Interviewer: The target is a DUF7674 domain-containing protein from Rhodobacterales: MLTQFTLLDDLRATCPDFAPQIDAFVALYGPRPDLPLYLLMGDLVVTCSQRLAAGHEDGVQRLFDQIERWIATGDRYVHDLAIAGFLEDAQNANLHRGTAPADFLRFLGPRSARSWQHVQAFWTRGMPIPRE

The starting design is a 68-residue minibinder: DEDKEEKLAALRAIMQDARAKESELSDRLEAIADDGGDSEEAAELKKELVEARKIKKSAFGERFRLQN

In silico complex, binder last:
Amino acid sequence: MLTQFTLLDDLRATCPDFAPQIDAFVALYGPRPDLPLYLLMGDLVVTCSQRLAAGHEDGVQRLFDQIERWIATGDRYVHDLAIAGFLEDAQNANLHRGTAPADFLRFLGPRSARSWQHVQAFWTRGMPIPRE
Amino acid sequence: DEDKEEKLAALRAIMQDARAKESELSDRLEAIADDGGDSEEAAELKKELVEARKIKKSAFGERFRLQN
Repeated sequence: MLTQFTLLDDLRATCPDFAPQIDAFVALYGPRPDLPLYLLMGDLVVTCSQRLAAGHEDGVQRLFDQIERWIATGDRYVHDLAIAGFLEDAQNANLHRGTAPADFLRFLGPRSARSWQHVQAFWTRGMPIPRE
Repeated sequence: DEDKEEKLAALRAIMQDARAKESELSDRLEAIADDGGDSEEAAELKKELVEARKIKKSAFGERFRLQN
């Protein structure tokens, strides 16, 4: 099962485009077992936006595929991180560099698309954000 | 019931405030970078940004637990 303790090694392997950023994050905050992974999610969103604006979609799709997998098969921490961390940050226009949140919609899988809508409804209408 | 709904509303207000602070600090950091700004000032703002994100994420976690 994917956990907060195995997540970064898995992410380096599945999303090599982001490996240098993950290494820099670990160098800044670690090594430690309680790395602030929610902060990393914001950094990943900025990078996804920058890559998408530059026309590099494959790496962006790979990261969003992992977010889908985190929701489907991660433990509770990883599941919540995908939704409340990554998807919430991905909707934050201040983290976009030449893109808008709507530009990420086509990369979402079925679970992350539902969660995206729930996060959006929370901010606009105060609706609850259920787990998948 | 009413206590649960009140707690959920309070948590949402905390999340809204923290998100607004996050946006403000992000704008200030971008402005400093555009001006070739002082790395010491940027480091302090990054610390405040980290704290705002921690507050937001803690409230998210608590709200998830309360609703589920």

How does it sit?

Designer: Two binder helices lie against the target. The first meets the target's aromatic pair, Phe122 and Trp123. The second runs from the target's Leu39, past its acidic Glu88 and Asp89, to a loop carrying Ile129. All structures here are predicted, and every verdict on binding is computed from them, not measured.

Interviewer: What happens in the first trial, with Arg53Tyr and Arg63Met?

Designer: The pair ranks better and becomes the current lead. On the second helix, Tyr53 keeps arginine's contact with the target's Leu39, and also rests against and hydrogen-bonds to Asp89. Met63 still touches the target's Phe122 but gives up a hydrogen bond to the Gly126 backbone. Tyrosine's ring and hydroxyl may suit a partly greasy, partly acidic spot, though either change could be responsible.

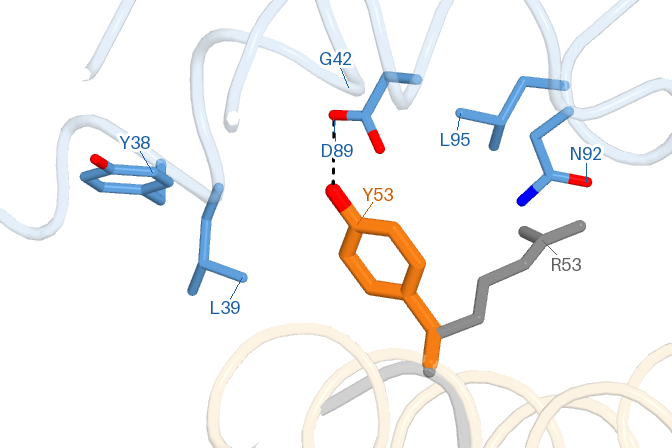
Arg53Tyr near the target's Leu39 and Asp89, with the old binder overlaid on the new pose, the old side chain gray, the new orange and target residues blue. Only one of the repeated predictions is pictured each time, with dashes for its possible hydrogen bonds; the text goes by what most predictions agree on, which may be fewer bonds.

Interviewer: What about Tyr53Pro with Lys56Asn?

Designer: That ranks worse, and no reliable pose emerges. In the current lead, Tyr53 bonds to the target's Asp89 and Lys56 forms a salt bridge with Glu88. Both could be lost, and proline may also distort the helix.

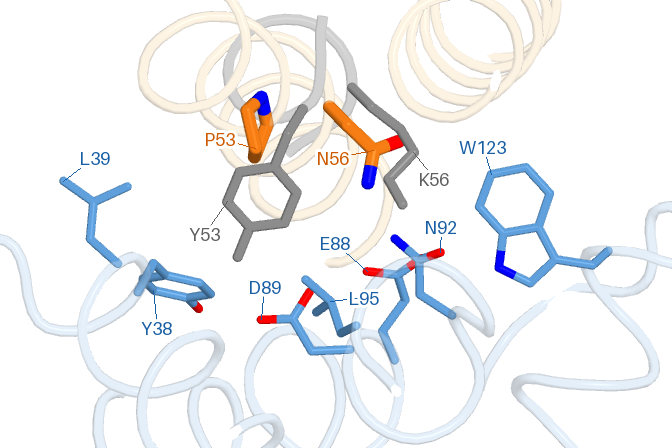
Tyr53Pro and Lys56Asn beside the target's Leu39, Glu88 and Asp89.

Interviewer: And Arg12Gln with Arg19Glu, on the first helix?

Designer: By the model, this is less likely to bind, and its placement is uncertain. Arg12 lies against the target's Phe122 and Gly126, and Arg19 against Trp123. Swapping out two positive charges and adding a negative one may be unfavorable near the target's acidic patch.

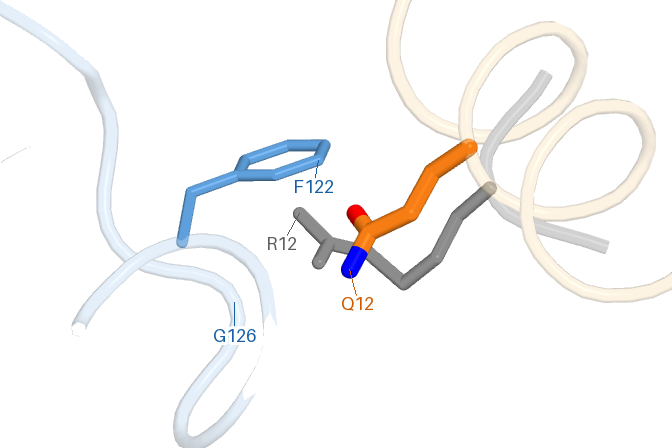
Arg12Gln near the target's Phe122 and Gly126.

Interviewer: Suppose Arg19Glu comes with Lys56Tyr instead?

Designer: It ranks far worse, again without a dependable pose. Both original residues touch the target's Trp123, and tyrosine cannot reproduce lysine's salt bridge to Glu88. Glu19 is common to both setbacks, which makes it suspect without isolating it.

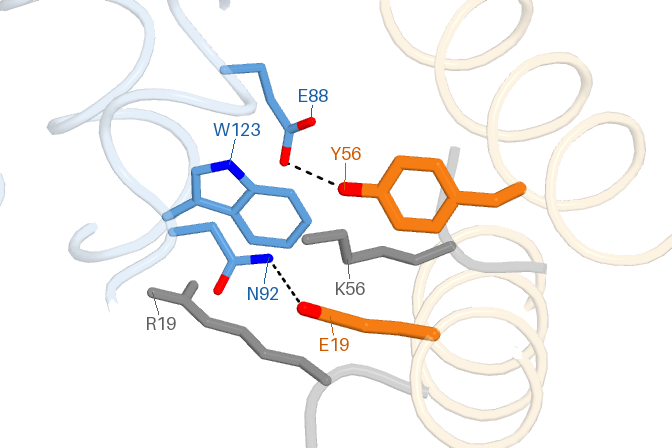
Lys56Tyr and Arg19Glu near the target's Glu88, Asn92 and Trp123.

Interviewer: What does Arg19Ala do alone?

Designer: The ranking hardly moves, so the current lead stays. Alanine still touches the target's Trp123. Arginine's length and charge therefore seem dispensable here, and any trouble with glutamate would probably come from what it adds.

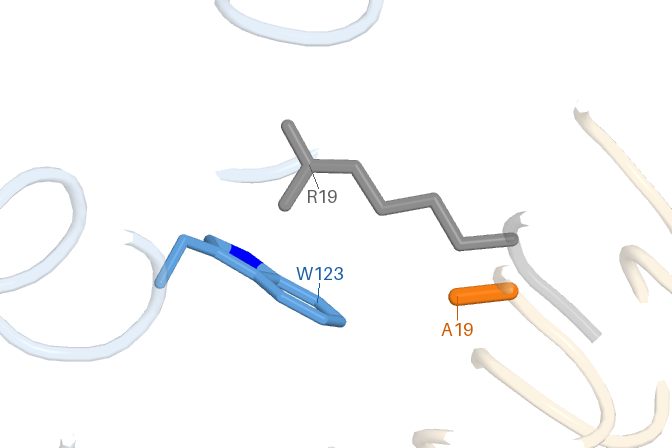
Arg19Ala beside the target's Trp123.

Interviewer: How do Lys56Glu and Phe64Tyr fare?

Designer: They are about level by the score, and are not kept. Glu56 trades the salt bridge for a position close to like charges, the target's Glu88 and Asp89. Tyr64 retains phenylalanine's contacts with the target's Ile83, Ala84, Ile129 and Arg131, and adds Asp80. A gain may offset a loss, or both changes may simply be tolerated.

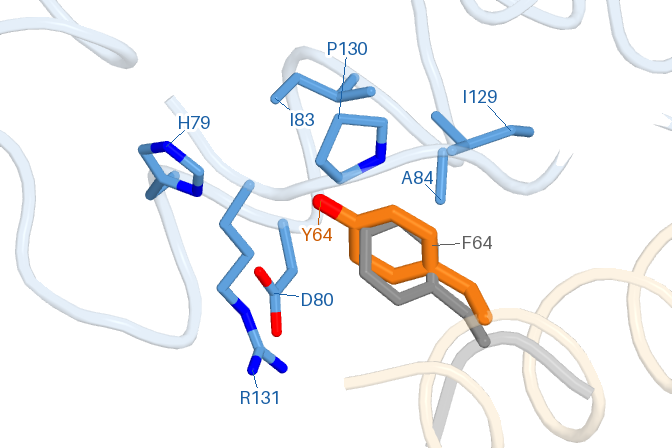
Phe64Tyr among the target's Asp80, Ile83, Ala84, Ile129 and Arg131.

Interviewer: What comes of Met15Tyr with Ser26Asn?

Designer: The result is inferior by the score, with no trustworthy pose. On the first helix, Met15 sits against the target's Phe122 and Trp123, while Ser26 hydrogen-bonds to Asn94. Tyrosine may be too bulky beside those rings, but the asparagine could also contribute.

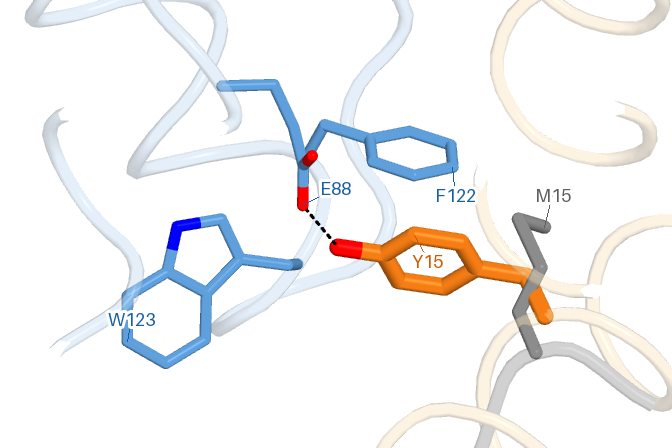
Met15Tyr near the target's Glu88, Phe122 and Trp123.

Interviewer: And Met15Ala with Met63His?

Designer: This ranks far better and takes over as the current lead. Ala15 keeps the target's Trp123 but no longer reaches Phe122, which His63 touches just as methionine does. The binder's Gln16 also picks up Trp123. Less bulk at 15 may let the helix settle against the aromatic pair, although histidine's share cannot be separated out.

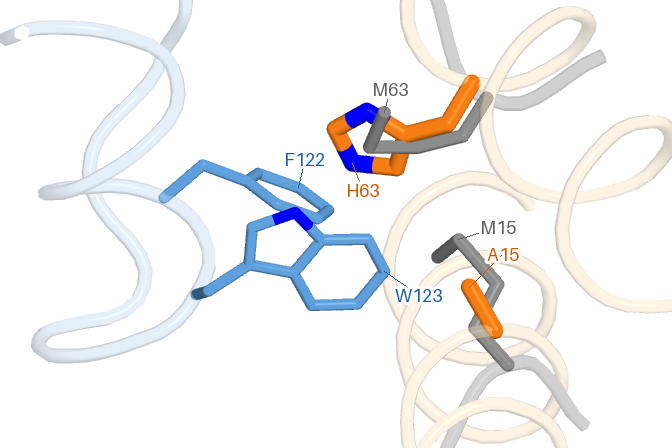
Met15Ala and Met63His by the target's Phe122 and Trp123.

Interviewer: What follows from Ala15Tyr with Tyr53Thr?

Designer: The model makes it far less likely to bind. Tyr15 gains contact with the target's Phe122 and a hydrogen bond to Glu88, but the binder's Lys56 and Phe60 both lose Trp123, which suggests crowding. Thr53 touches the target's Leu39 and loses tyrosine's bond to Asp89. Either change could outweigh the new contacts.

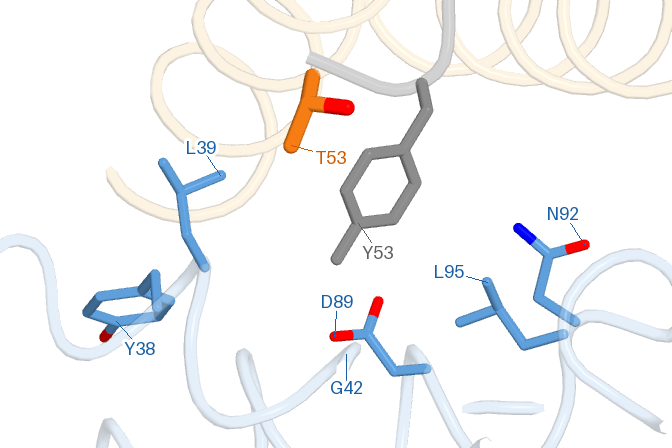
Tyr53Thr near the target's Leu39 and Asp89.

Interviewer: What about Lys54Arg, with Asn68Ser at the binder's tip?

Designer: They rank about the same, leaving the current lead in place. Arg54 only grazes the target's Leu39, which lysine rests against. Asn68 hydrogen-bonds to the backbone of the target's Ile129 and Arg131, whereas Ser68 bonds to Arg76 and Arg131. One set of polar contacts apparently serves as well as the other.

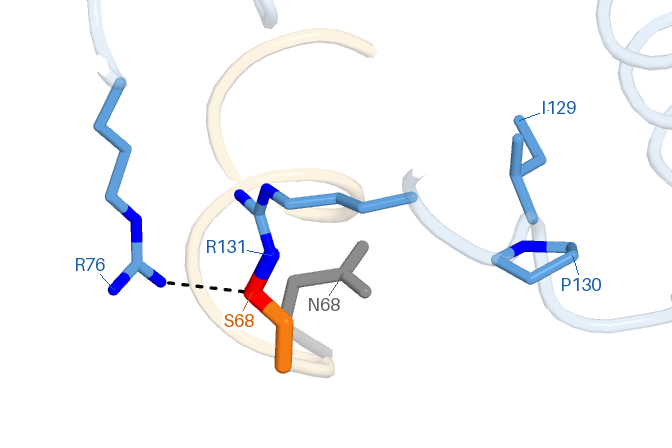
Asn68Ser near the target's Arg76, Ile129 and Arg131.

Interviewer: How does Arg12Leu with Phe60Val turn out?

Designer: It is superior by the score and becomes the current lead. Leu12 keeps arginine's contacts with the target's Phe122 and Gly126, using a nonpolar side chain. Val60, on the second helix, keeps the target's Phe122 and Trp123 while dropping Ala84, Glu88 and Ile129. Meanwhile the binder's Ala15 reaches Phe122 and His63 reaches Pro128. The smaller valine may allow closer seating, though leucine could also be helping.

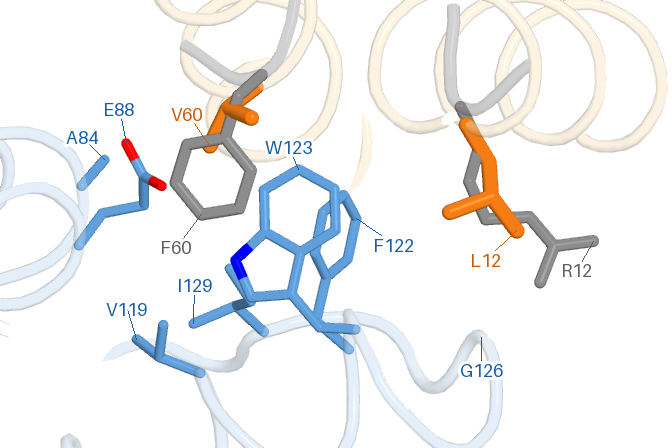
Phe60Val and Arg12Leu around the target's Phe122, Trp123 and Gly126.

Interviewer: And Ser23Thr with Ile55Thr?

Designer: The ranking is essentially unchanged, and neither is adopted. Ser23 merely brushes the target's Asn94, and neither threonine nor the original Ile55 makes a lasting contact. Both positions seem peripheral to the interface.

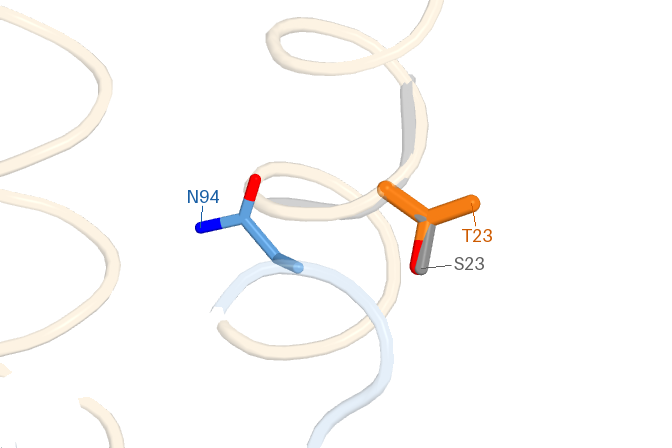
Ser23Thr near the target's Asn94.

Interviewer: What does Val60Tyr do by itself?

Designer: It ranks far worse. Tyrosine recovers phenylalanine's contacts with the target's Ala84, Glu88 and Ile129. Yet the binder's Leu12 loses Gly126, Ala15 loses Phe122, and His63 loses Pro128. This single change shows that position 60 matters, and I infer that a large ring there props the neighboring residues away from the target.

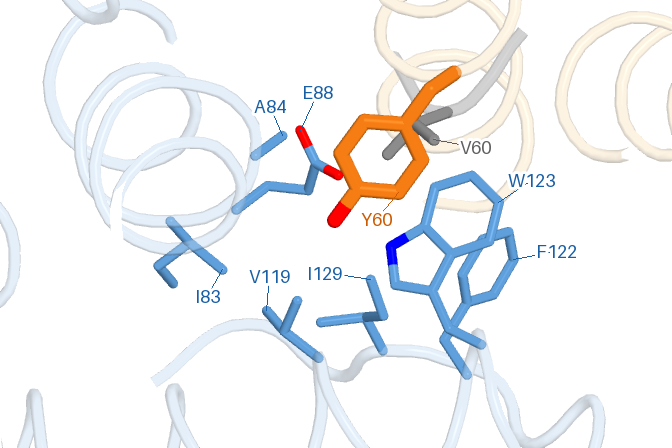
Val60Tyr among the target's Ala84, Glu88, Phe122, Trp123 and Ile129.

Interviewer: What about Ser26Thr with His63Phe?

Designer: That combination is less likely to bind, by the model. Thr26 preserves the hydrogen bond to the target's Asn94, while Phe63 keeps Phe122 but loses Pro128. The binder's Leu12 and Ala15 lose the same contacts as in the previous trial. The larger ring may disturb the seating, but threonine is not cleared.

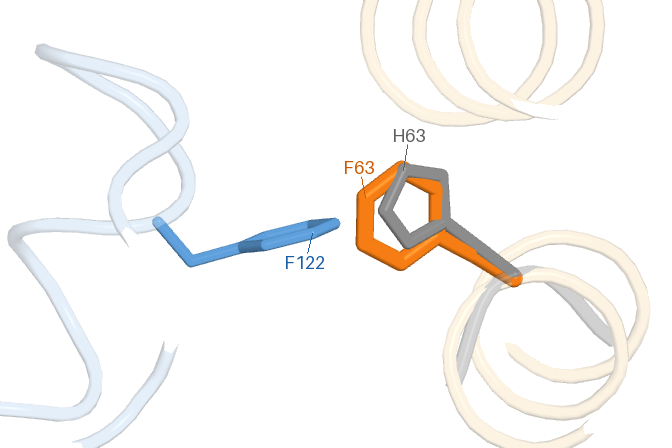
His63Phe beside the target's Phe122, with the old binder overlaid on the new pose.

Interviewer: How do Lys57His and Phe64His compare with the current lead?

Designer: They are far inferior by the score, and the pose is unreliable. Lys57 forms salt bridges with the target's Glu88 and Asp89 and hydrogen-bonds to the backbone of Ala84 and Gly85. Histidine is shorter and mostly uncharged, so it probably cannot do that job. At 64, it brings polarity to the largely hydrophobic patch around the target's Ile83 and Ile129.

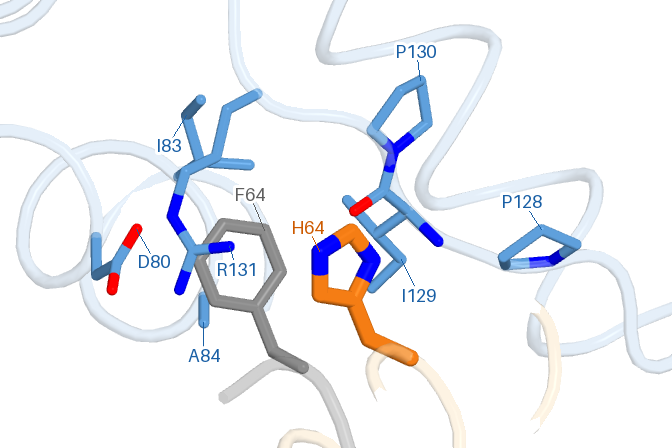
Phe64His near the target's Ile83, Ala84, Ile129 and Arg131.

Interviewer: And Glu22Ser with Phe64Gly?

Designer: This ranks far worse, with no convincing placement. Glu22 hydrogen-bonds to the target's Asn92, which serine may not reach. Glycine removes the ring covering the target's Ile83, Ala84 and Ile129, and tends to loosen helices. I suspect position 64, although both changes take something away.

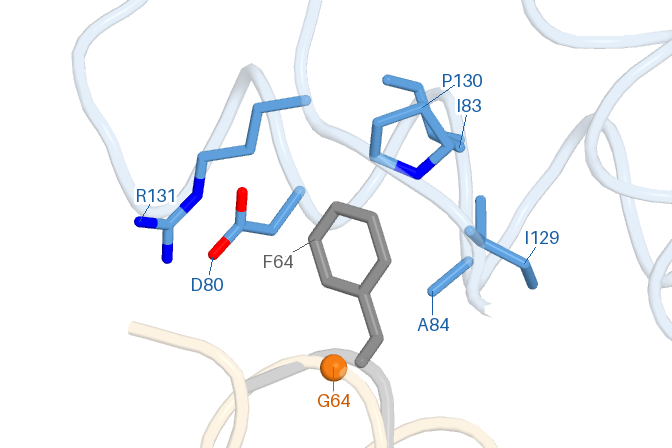
Phe64Gly near the target's Ile83, Ala84 and Ile129, with the variant overlaid on the earlier design's pose.

Interviewer: What happens with Gly61Val?

Designer: By the model it is more likely to bind, and it becomes the current lead. Glycine has no stable contact here on the second helix, whereas valine rests against the target's Tyr38. As the only change, it earns the credit, plausibly for filling a gap with nonpolar surface.

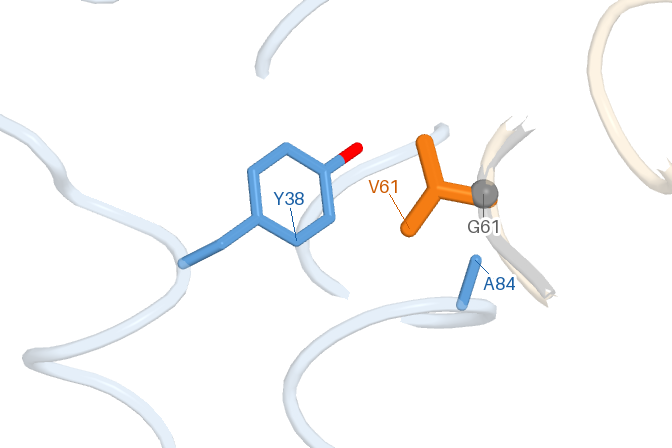
Gly61Val near the target's Tyr38 and Ala84.

Interviewer: And Leu12Phe with Ser23Thr?

Designer: They rank about even with the current lead and are left out. Phe12 touches the target's Phe122 and Gly126, as leucine does, and Thr23 only skims Asn94. Position 12 seems to accept a ring without benefiting from it.

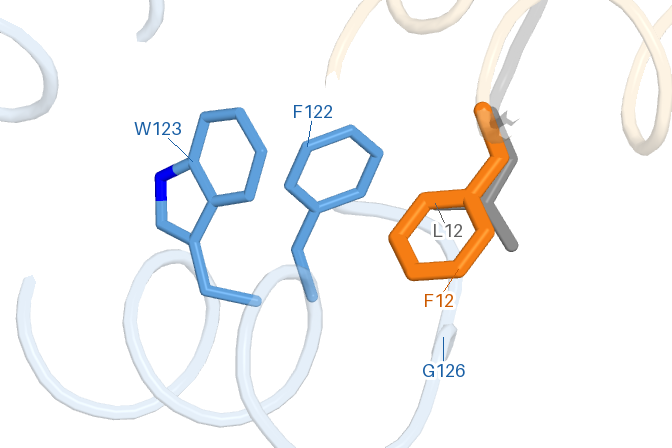
Leu12Phe near the target's Phe122, Trp123 and Gly126.

Interviewer: Which design is best overall?

Designer: The one carrying Arg12Leu, Met15Ala, Arg53Tyr, Phe60Val, Gly61Val and Arg63His. It ranks far better than the start, and its interface is predicted with confidence.

Its sequence is: DEDKEEKLAALLAIAQDARAKESELSDRLEAIADDGGDSEEAAELKKELVEAYKIKKSAVVEHFRLQN

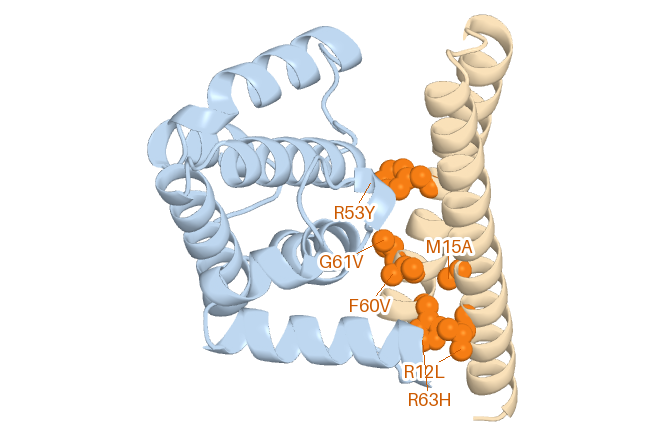
The whole final complex, with the target pale blue, the binder pale orange and side chains that differ from the start as orange spheres.

Interviewer: What does this target want from a binder?

Designer: Around the target's Phe122 and Trp123, the predictions favor compact side chains: alanine at binder position 15 and valine at 60, flanked by leucine or phenylalanine at 12 and histidine at 63. They also favor valine at 61 against the target's Tyr38, and phenylalanine or tyrosine at 64 over its Ile83 and Ile129. At the target's acidic Glu88 and Asp89, the preferred design uses Tyr53 and Lys57, with Lys56 apparently less essential. Only the preferences at 60 and 61 rest on single changes.

The clearest thing to avoid is tyrosine at 60. Paired changes also caution against tyrosine at 15, glutamate at 19, phenylalanine at 63, histidine or glycine at 64, and replacing Tyr53 or Lys57. The predictions favor filling open space, but disfavor bulk that gains contacts at its neighbors' expense.